The target was a WGR domain protein from Planctomycetia, possibly a single domain of it: MENLIRLAFEAHSIELNRHRHYEITVGRDLFDDWTVAIRYGRVGAGGQAQRWAAKQTADVKRLVSERLRRRLTAKKRIGCPYRLVMLDSAPGLDAAAWLPRELMARFF

The starting binder was an antibody Fv, with each chain numbered sequentially: VH: EVKLVESGPELKKPGETVKISCKASGFTFTDYDINWVKQAPGKGLKWMGWINTYFGYPTYADDFKGRFAFSLETSASTAYLQINNLKNEDTATYFCARNNGPTYAMGYWGQGTTLTVSS VL: DIVMTQAPATLSVTPGDRVSLSCRASQSISKFLYWYQQKSHESPRLLLKYASRSLSGIPSRFSGSGSGSDFTLTINSVEPEDVGMYYCQNNRQSPLTFGGGTKLEIK

None of these binders was made or tested; all structures and binding effects are predictions.

The first candidate carried heavy Y104R, replacing a CDR-H3 tyrosine that lay against target Ala37, Ala49 and Arg51. Per the model, the mutation probably impaired recognition severely. No reliable pose emerged. A likely reason was that it traded an aromatic surface for a positive charge near target Arg39 and Arg51.

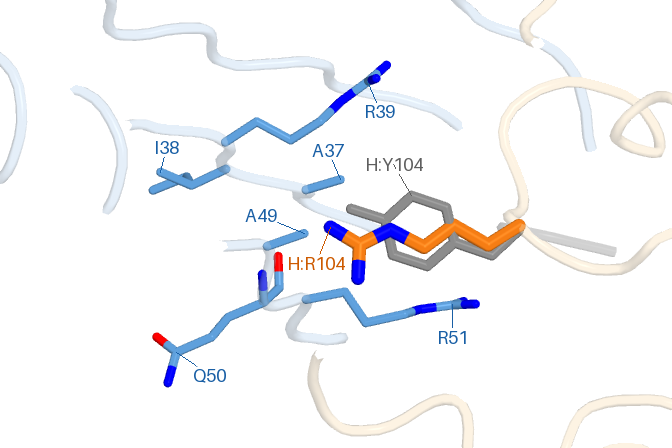
Heavy Y104R is laid onto the earlier pose near target Ala37, Arg39, Ala49 and Arg51, with the old side chain gray, the new one orange and target residues blue. The close-ups each come from a single predicted structure, whose polar contacts are dashed; the text goes by what most predictions agree on, which may be fewer bonds.

Heavy F55Y added a hydroxyl to a CDR-H2 ring that nestled among target Ala8, His21, Val85 and Met86. The predicted result was a large loss of binding. The complex could not be placed with confidence, but this mostly nonpolar patch may have accommodated a hydroxyl poorly.

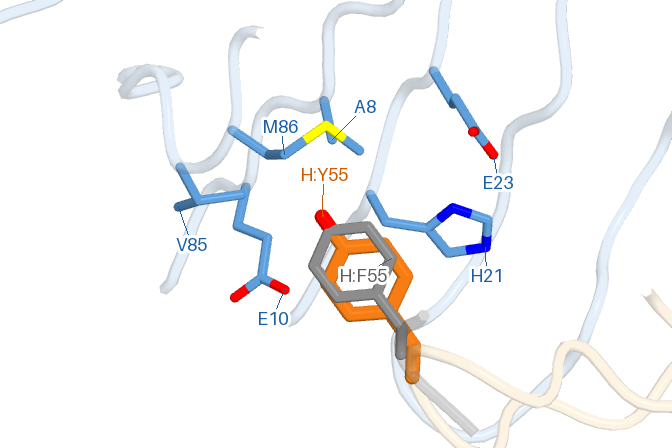
Heavy F55Y is shown with target Ala8, His21, Val85 and Met86.

Light R53I/R92Y removed two arginines: Arg53 rested on target Phe31, and Arg92 hydrogen-bonded to the backbone of target Arg51. Against the running best, still the starting design, the computed outcome was a heavy loss. With no trustworthy pose and two simultaneous changes, neither mutation could be singled out.

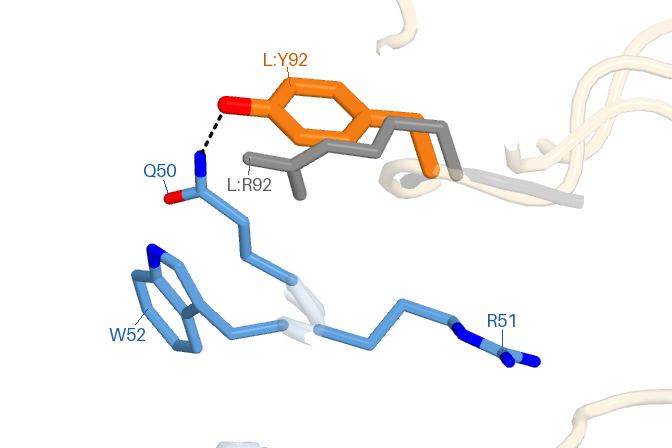
Light R92Y is shown with target Gln50, Arg51 and Trp52.

Light R92E alone reversed the charge of the residue that bonded to the backbone of target Arg51. The binder was predicted to bind far less readily, and its placement became uncertain. The old contacts did not explain this, since glutamate could in principle have kept the backbone pairing.

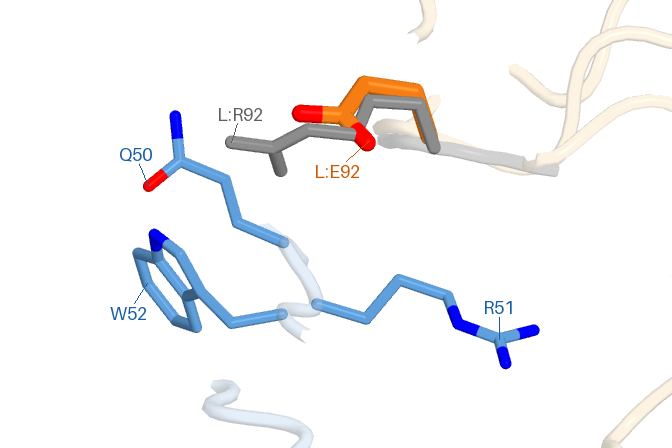
Light R92E is laid onto the earlier pose beside target Gln50, Arg51 and Trp52.

Heavy T59I/light F32W changed a threonine that grazed target Gly46 and Gly47, and a phenylalanine that covered target Arg51, Trp52 and Ala53. The target was expected to find this candidate a much looser partner. No dependable pose was found. Tryptophan may have been too bulky at light 32, although its effect was not isolated.

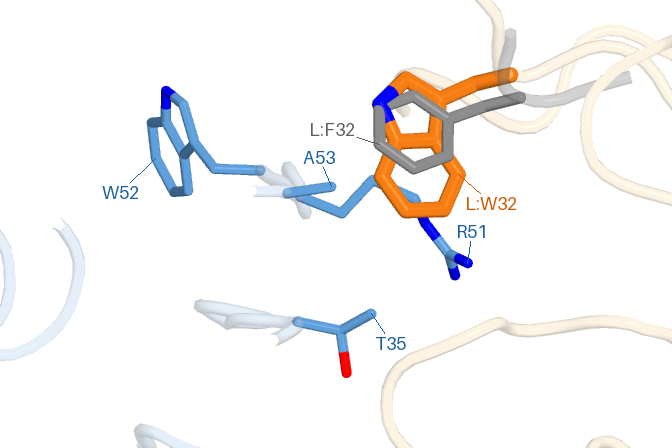
Light F32W is shown with target Thr35, Arg51, Trp52 and Ala53.

Heavy D33E/light F32W enlarged the same ring over target Arg51, Trp52 and Ala53, and lengthened the aspartate that formed a salt bridge with target Arg39. The model expected binding to fall sharply, and the pose was unresolved. The shared tryptophan was a suspect, but glutamate's extra methylene could also have misaligned the salt bridge.

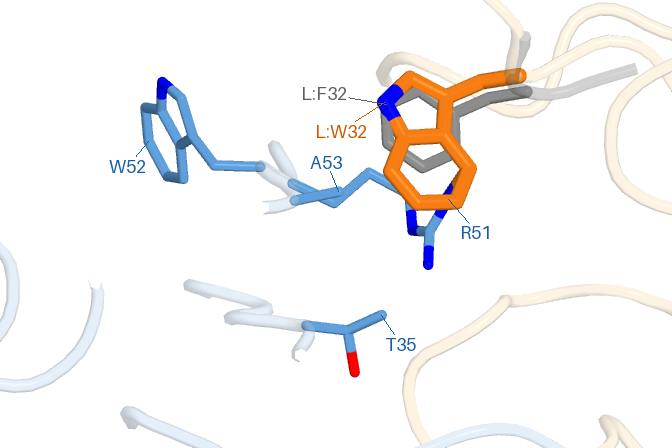
Light F32W appears beside target Thr35, Arg51, Trp52 and Ala53.

Heavy D33Q/light R53Y neutralized the partner of target Arg39 and replaced the arginine lying on target Phe31. According to the model, recognition probably suffered greatly. New contacts could not be assigned. Losing the charge pair was a plausible cause, though the tyrosine may have contributed.

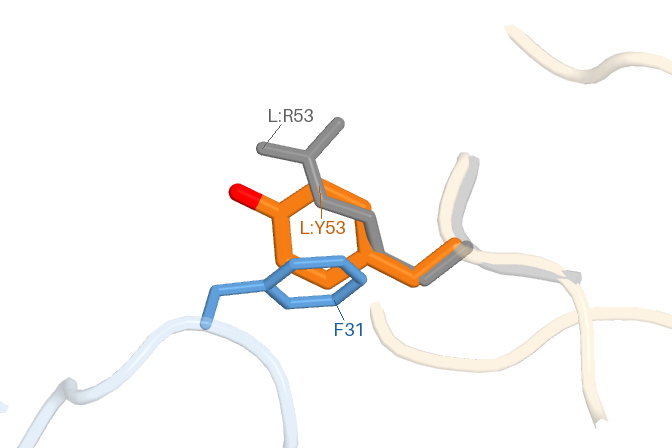
Light R53Y is laid onto the earlier pose beside target Phe31.

Heavy F55Y/light S94T altered the ring against target Ala8, His21, Val85 and Met86, along with a serine bonded to the backbone of target Ala49. The predicted result was a loss of binding. Heavy Tyr55 only brushed target Gly44, and the heavy chain lost its contacts with target Arg6 and Met86. Light Thr94 kept the backbone bonding, packed against target Ala49 and bonded to target Gln48, while heavy Thr59 reached the backbone of target Gly47. Because the loss was milder than with heavy F55Y alone, light S94T may have partly compensated.

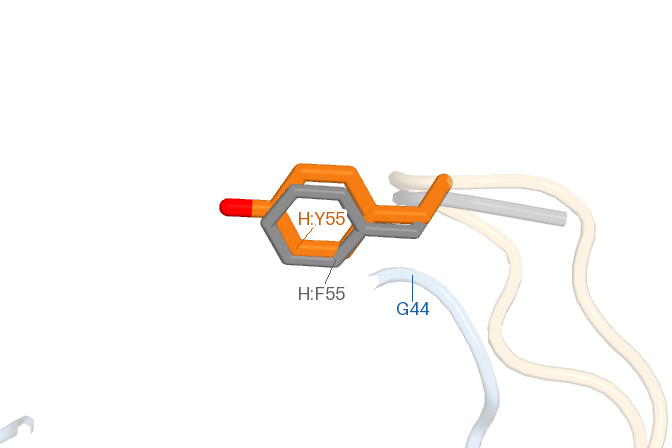
Heavy F55Y is shown near target Gly44, with the old binder laid onto the new pose.

Heavy F55L put an aliphatic side chain in place of the ring touching target Ala8, His21, Val85 and Met86. Relative to the running best, the computed outcome was a loss. No clear pose formed, suggesting that hydrophobicity alone could not replace phenylalanine's flat face.

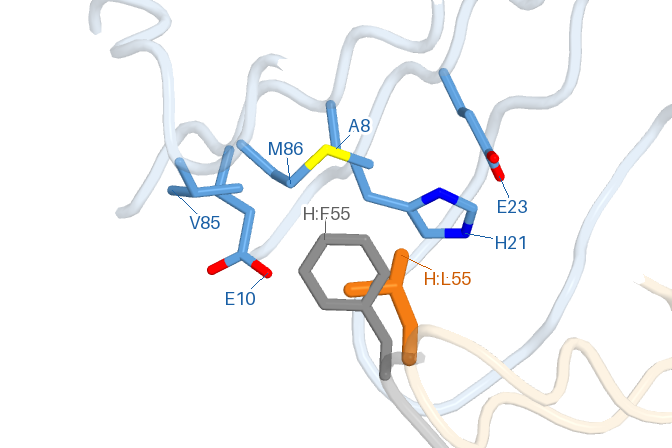
Heavy F55L is shown with target Ala8, His21, Val85 and Met86.

Heavy G101N gave a side chain to a CDR-H3 glycine that scarcely reached target Asn3. The binder was now predicted to bind more readily, and this candidate became the running best. Heavy Asn101 made a backbone hydrogen bond to target Asn3. Replacing flexible glycine may have steadied the loop in a suitable shape.

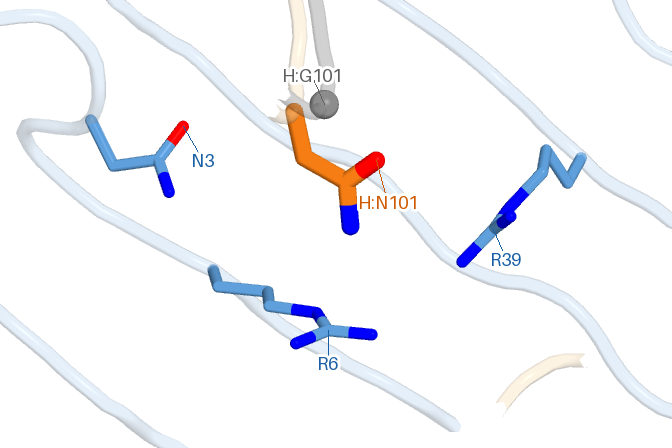
Heavy G101N is shown with target Asn3, Arg6 and Arg39.

On that background, heavy F55V/P58V shrank the ring at the target's Ala8 and Met86 patch and replaced a proline whose backbone bonded to that of target Gly46. The target was expected to find this a far looser partner. The model settled on no pose. Valine was probably too short to cover the patch, though removing proline could also have disturbed the loop.

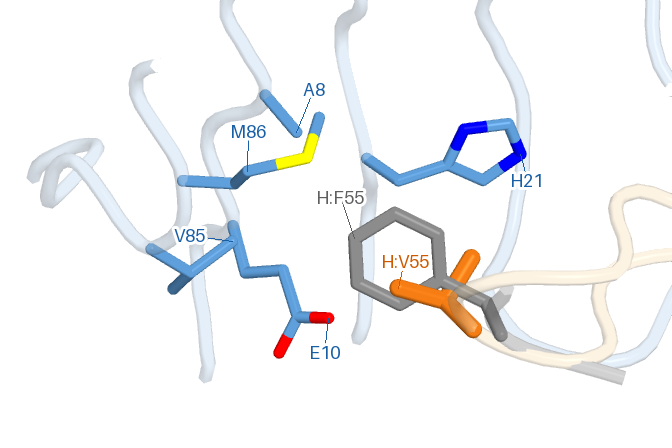
Heavy F55V is shown with target Ala8, His21, Val85 and Met86.

Heavy P102F replaced a proline that touched target Asn3, Thr25, Gly27 and Thr35 and bonded through its backbone to target Arg51. The model expected binding to hold roughly level, and the mutation was not kept. Phenylalanine preserved the backbone bond and exchanged target Asn3 for Glu2 and Arg28. Heavy Asn101 also gained contact with target Arg6, and light Phe32 with target Thr35. The site apparently had room for a larger ring without rewarding it.

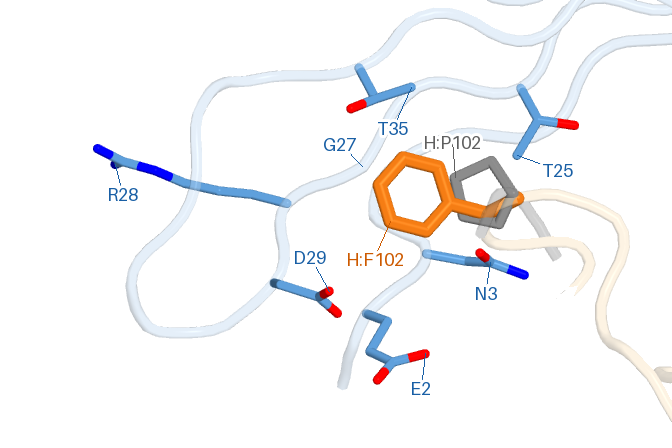
Heavy P102F is shown with target Glu2, Thr25, Gly27, Arg28 and Thr35.

Heavy F55L/light Y34W changed the ring on target Ala8, His21, Val85 and Met86, plus a tyrosine then in only faint contact with target Arg51. Per the model, the pair probably impaired recognition. Heavy Leu55 held no lasting contact, and light Trp34 remained at the margin of target Arg51. Leucine was the likelier cause, given its similar result alone.

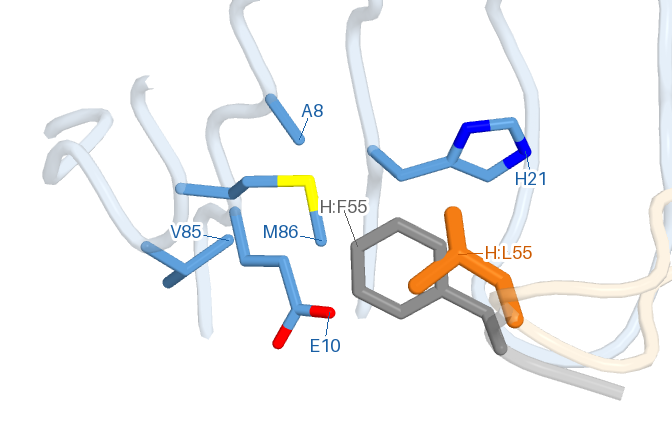
Heavy F55L appears beside target Ala8, His21, Val85 and Met86.

Heavy N52S/Y104W replaced an asparagine bonded to target Glu23 and a tyrosine that now lay against target Arg39 and Arg51. The predicted result was improved binding, and both mutations joined the running best. Heavy Ser52 merely skimmed target Arg39, whereas heavy Trp104 spread across target Ala37, Ala49, Gln50 and Arg51. An unfavorable approach between heavy Asp31 and target Asp88 also disappeared. The broader ring plausibly covered the strands better, but neither mutation was tried alone.

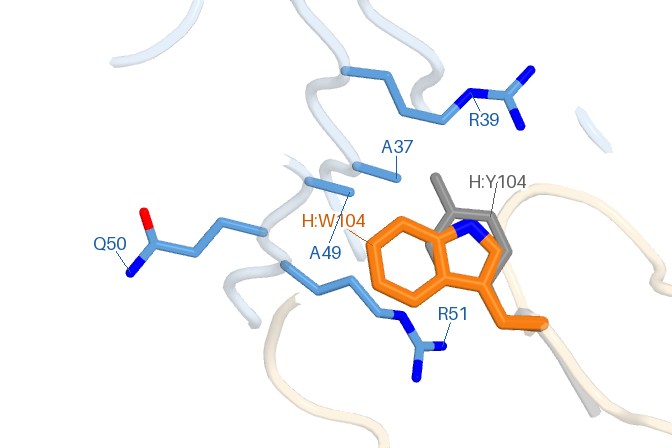
Heavy Y104W is shown with target Ala37, Arg39, Ala49, Gln50 and Arg51.

Heavy N101S/light S54L changed an asparagine by then bonded to target Asn3 and Thr25, and a serine with no persistent target contact. Against the running best, the computed outcome was a wash, and neither was retained. Heavy Ser101 bonded to target Asn3, while light Leu54 stayed unengaged. Another small polar residue thus seemed adequate at heavy 101.

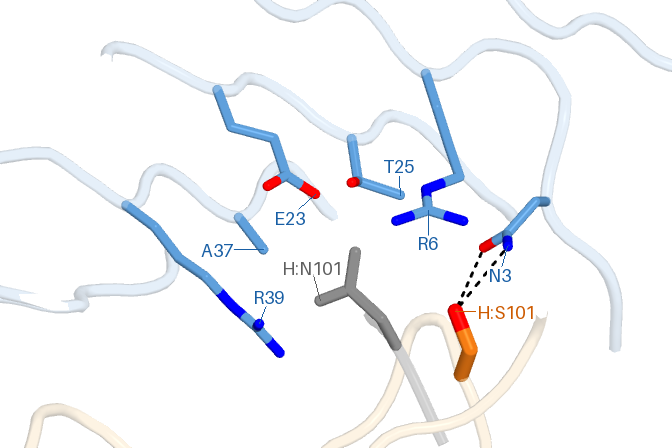
Heavy N101S is shown with target Asn3, Glu23, Thr25 and Arg39.

Light N91T/R92Q altered two CDR-L3 residues that hydrogen-bonded to target Arg51, with light Arg92 also leaning on target Gln50. The binder was predicted to bind more readily, and the pair was carried forward. Both new residues preserved the bonds to target Arg51. Heavy Asn101 gained a bond to target Glu23, while light Gln93 lost one to target Gln50. Removing a positive charge near target Arg51 might have helped, but the result for light R92E argued against a simple charge rule, and the credit could not be divided.

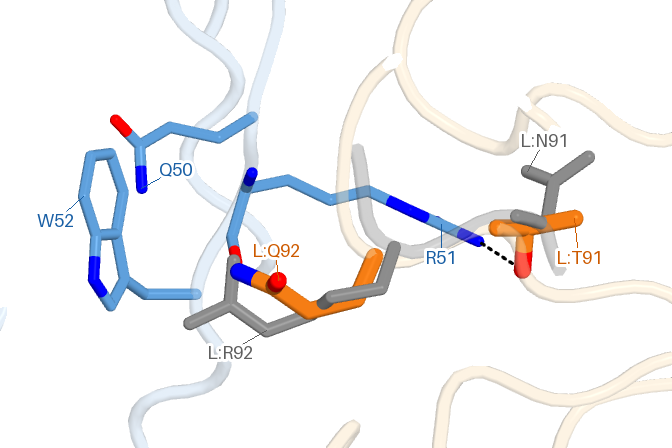
Light N91T/R92Q is shown with target Gln50, Arg51 and Trp52.

Heavy T103D/light F32V replaced a threonine that touched target Met1 and bonded through its backbone to target Arg51, and the ring spanning target Thr35, Arg51, Trp52 and Ala53. The target was expected to find this a looser partner. Heavy Asp103 kept only the backbone bond, and light Val32 reached only target Arg51. Light Y50's neighbors now included target Thr35, but bonds from heavy Asn101 to target Glu23 and from heavy Pro102 to target Arg51 vanished. Reduced packing probably contributed to the loss.

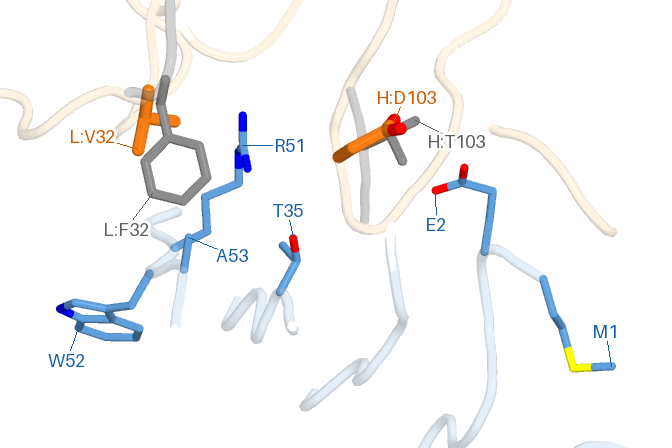
Heavy T103D/light F32V is shown with target Met1, Thr35, Arg51, Trp52 and Ala53.

Light F32E/Y50N removed that same ring over target Thr35, Arg51, Trp52 and Ala53, and a tyrosine that lay on target Asp29 and bonded to target Arg51. The model expected binding to fall. Light Glu32 formed a salt bridge with target Arg51 but sat near the like charge of target Asp29, and light Asn50 made no stable contact. Heavy Asn101 also lost its bonds to target Glu23 and Thr25. The new charge pair apparently could not repay the lost aromatic contacts.

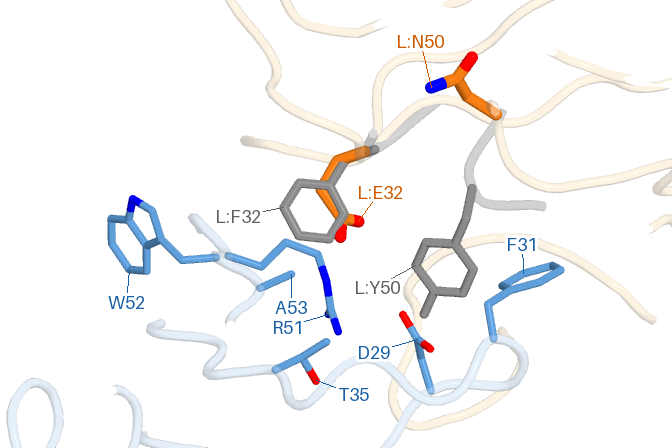
Light F32E/Y50N is shown with target Asp29, Phe31, Thr35 and Arg51.

The best design overall carried heavy N52S/G101N/Y104W and light N91T/R92Q. It was predicted to bind far better than the start, with a confidently modelled interface.

Its sequence was: VH: EVKLVESGPELKKPGETVKISCKASGFTFTDYDINWVKQAPGKGLKWMGWISTYFGYPTYADDFKGRFAFSLETSASTAYLQINNLKNEDTATYFCARNNNPTWAMGYWGQGTTLTVSS VL: DIVMTQAPATLSVTPGDRVSLSCRASQSISKFLYWYQQKSHESPRLLLKYASRSLSGIPSRFSGSGSGSDFTLTINSVEPEDVGMYYCQNTQQSPLTFGGGTKLEIK

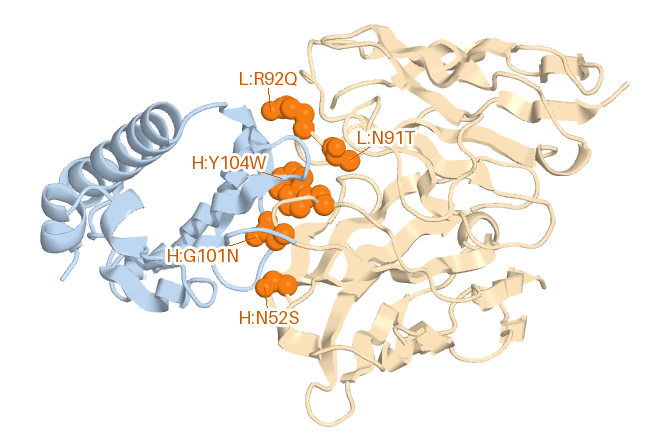
The final complex is shown with the target pale blue, the binder pale orange and the side chains that differ from the start as orange spheres.

The predictions favored a binder that surrounded target Arg51 with aromatic surfaces and neutral hydrogen-bonding groups. Heavy Trp104 and light Phe32 supplied the packing. Light Tyr34, Tyr50 and Thr91 supplied hydrogen bonds, as did the backbones of heavy Pro102 and Thr103. Light Gln92 and Ser94 paired with the target backbone at Arg51 and Ala49.

Elsewhere, the predictions favored phenylalanine at heavy 55 against target Ala8, His21 and Met86, flanked by heavy Tyr54 and Tyr57. They also favored keeping heavy Asp33 opposite target Arg39 and placing a small polar side chain at heavy 101, while heavy 102 tolerated a larger ring.

They disfavored tyrosine or leucine at heavy 55, arginine at heavy 104 and glutamate at light 92. Every candidate that replaced light Phe32, light Arg53 or heavy Asp33 was also predicted to bind worse, although that evidence came only from paired mutations.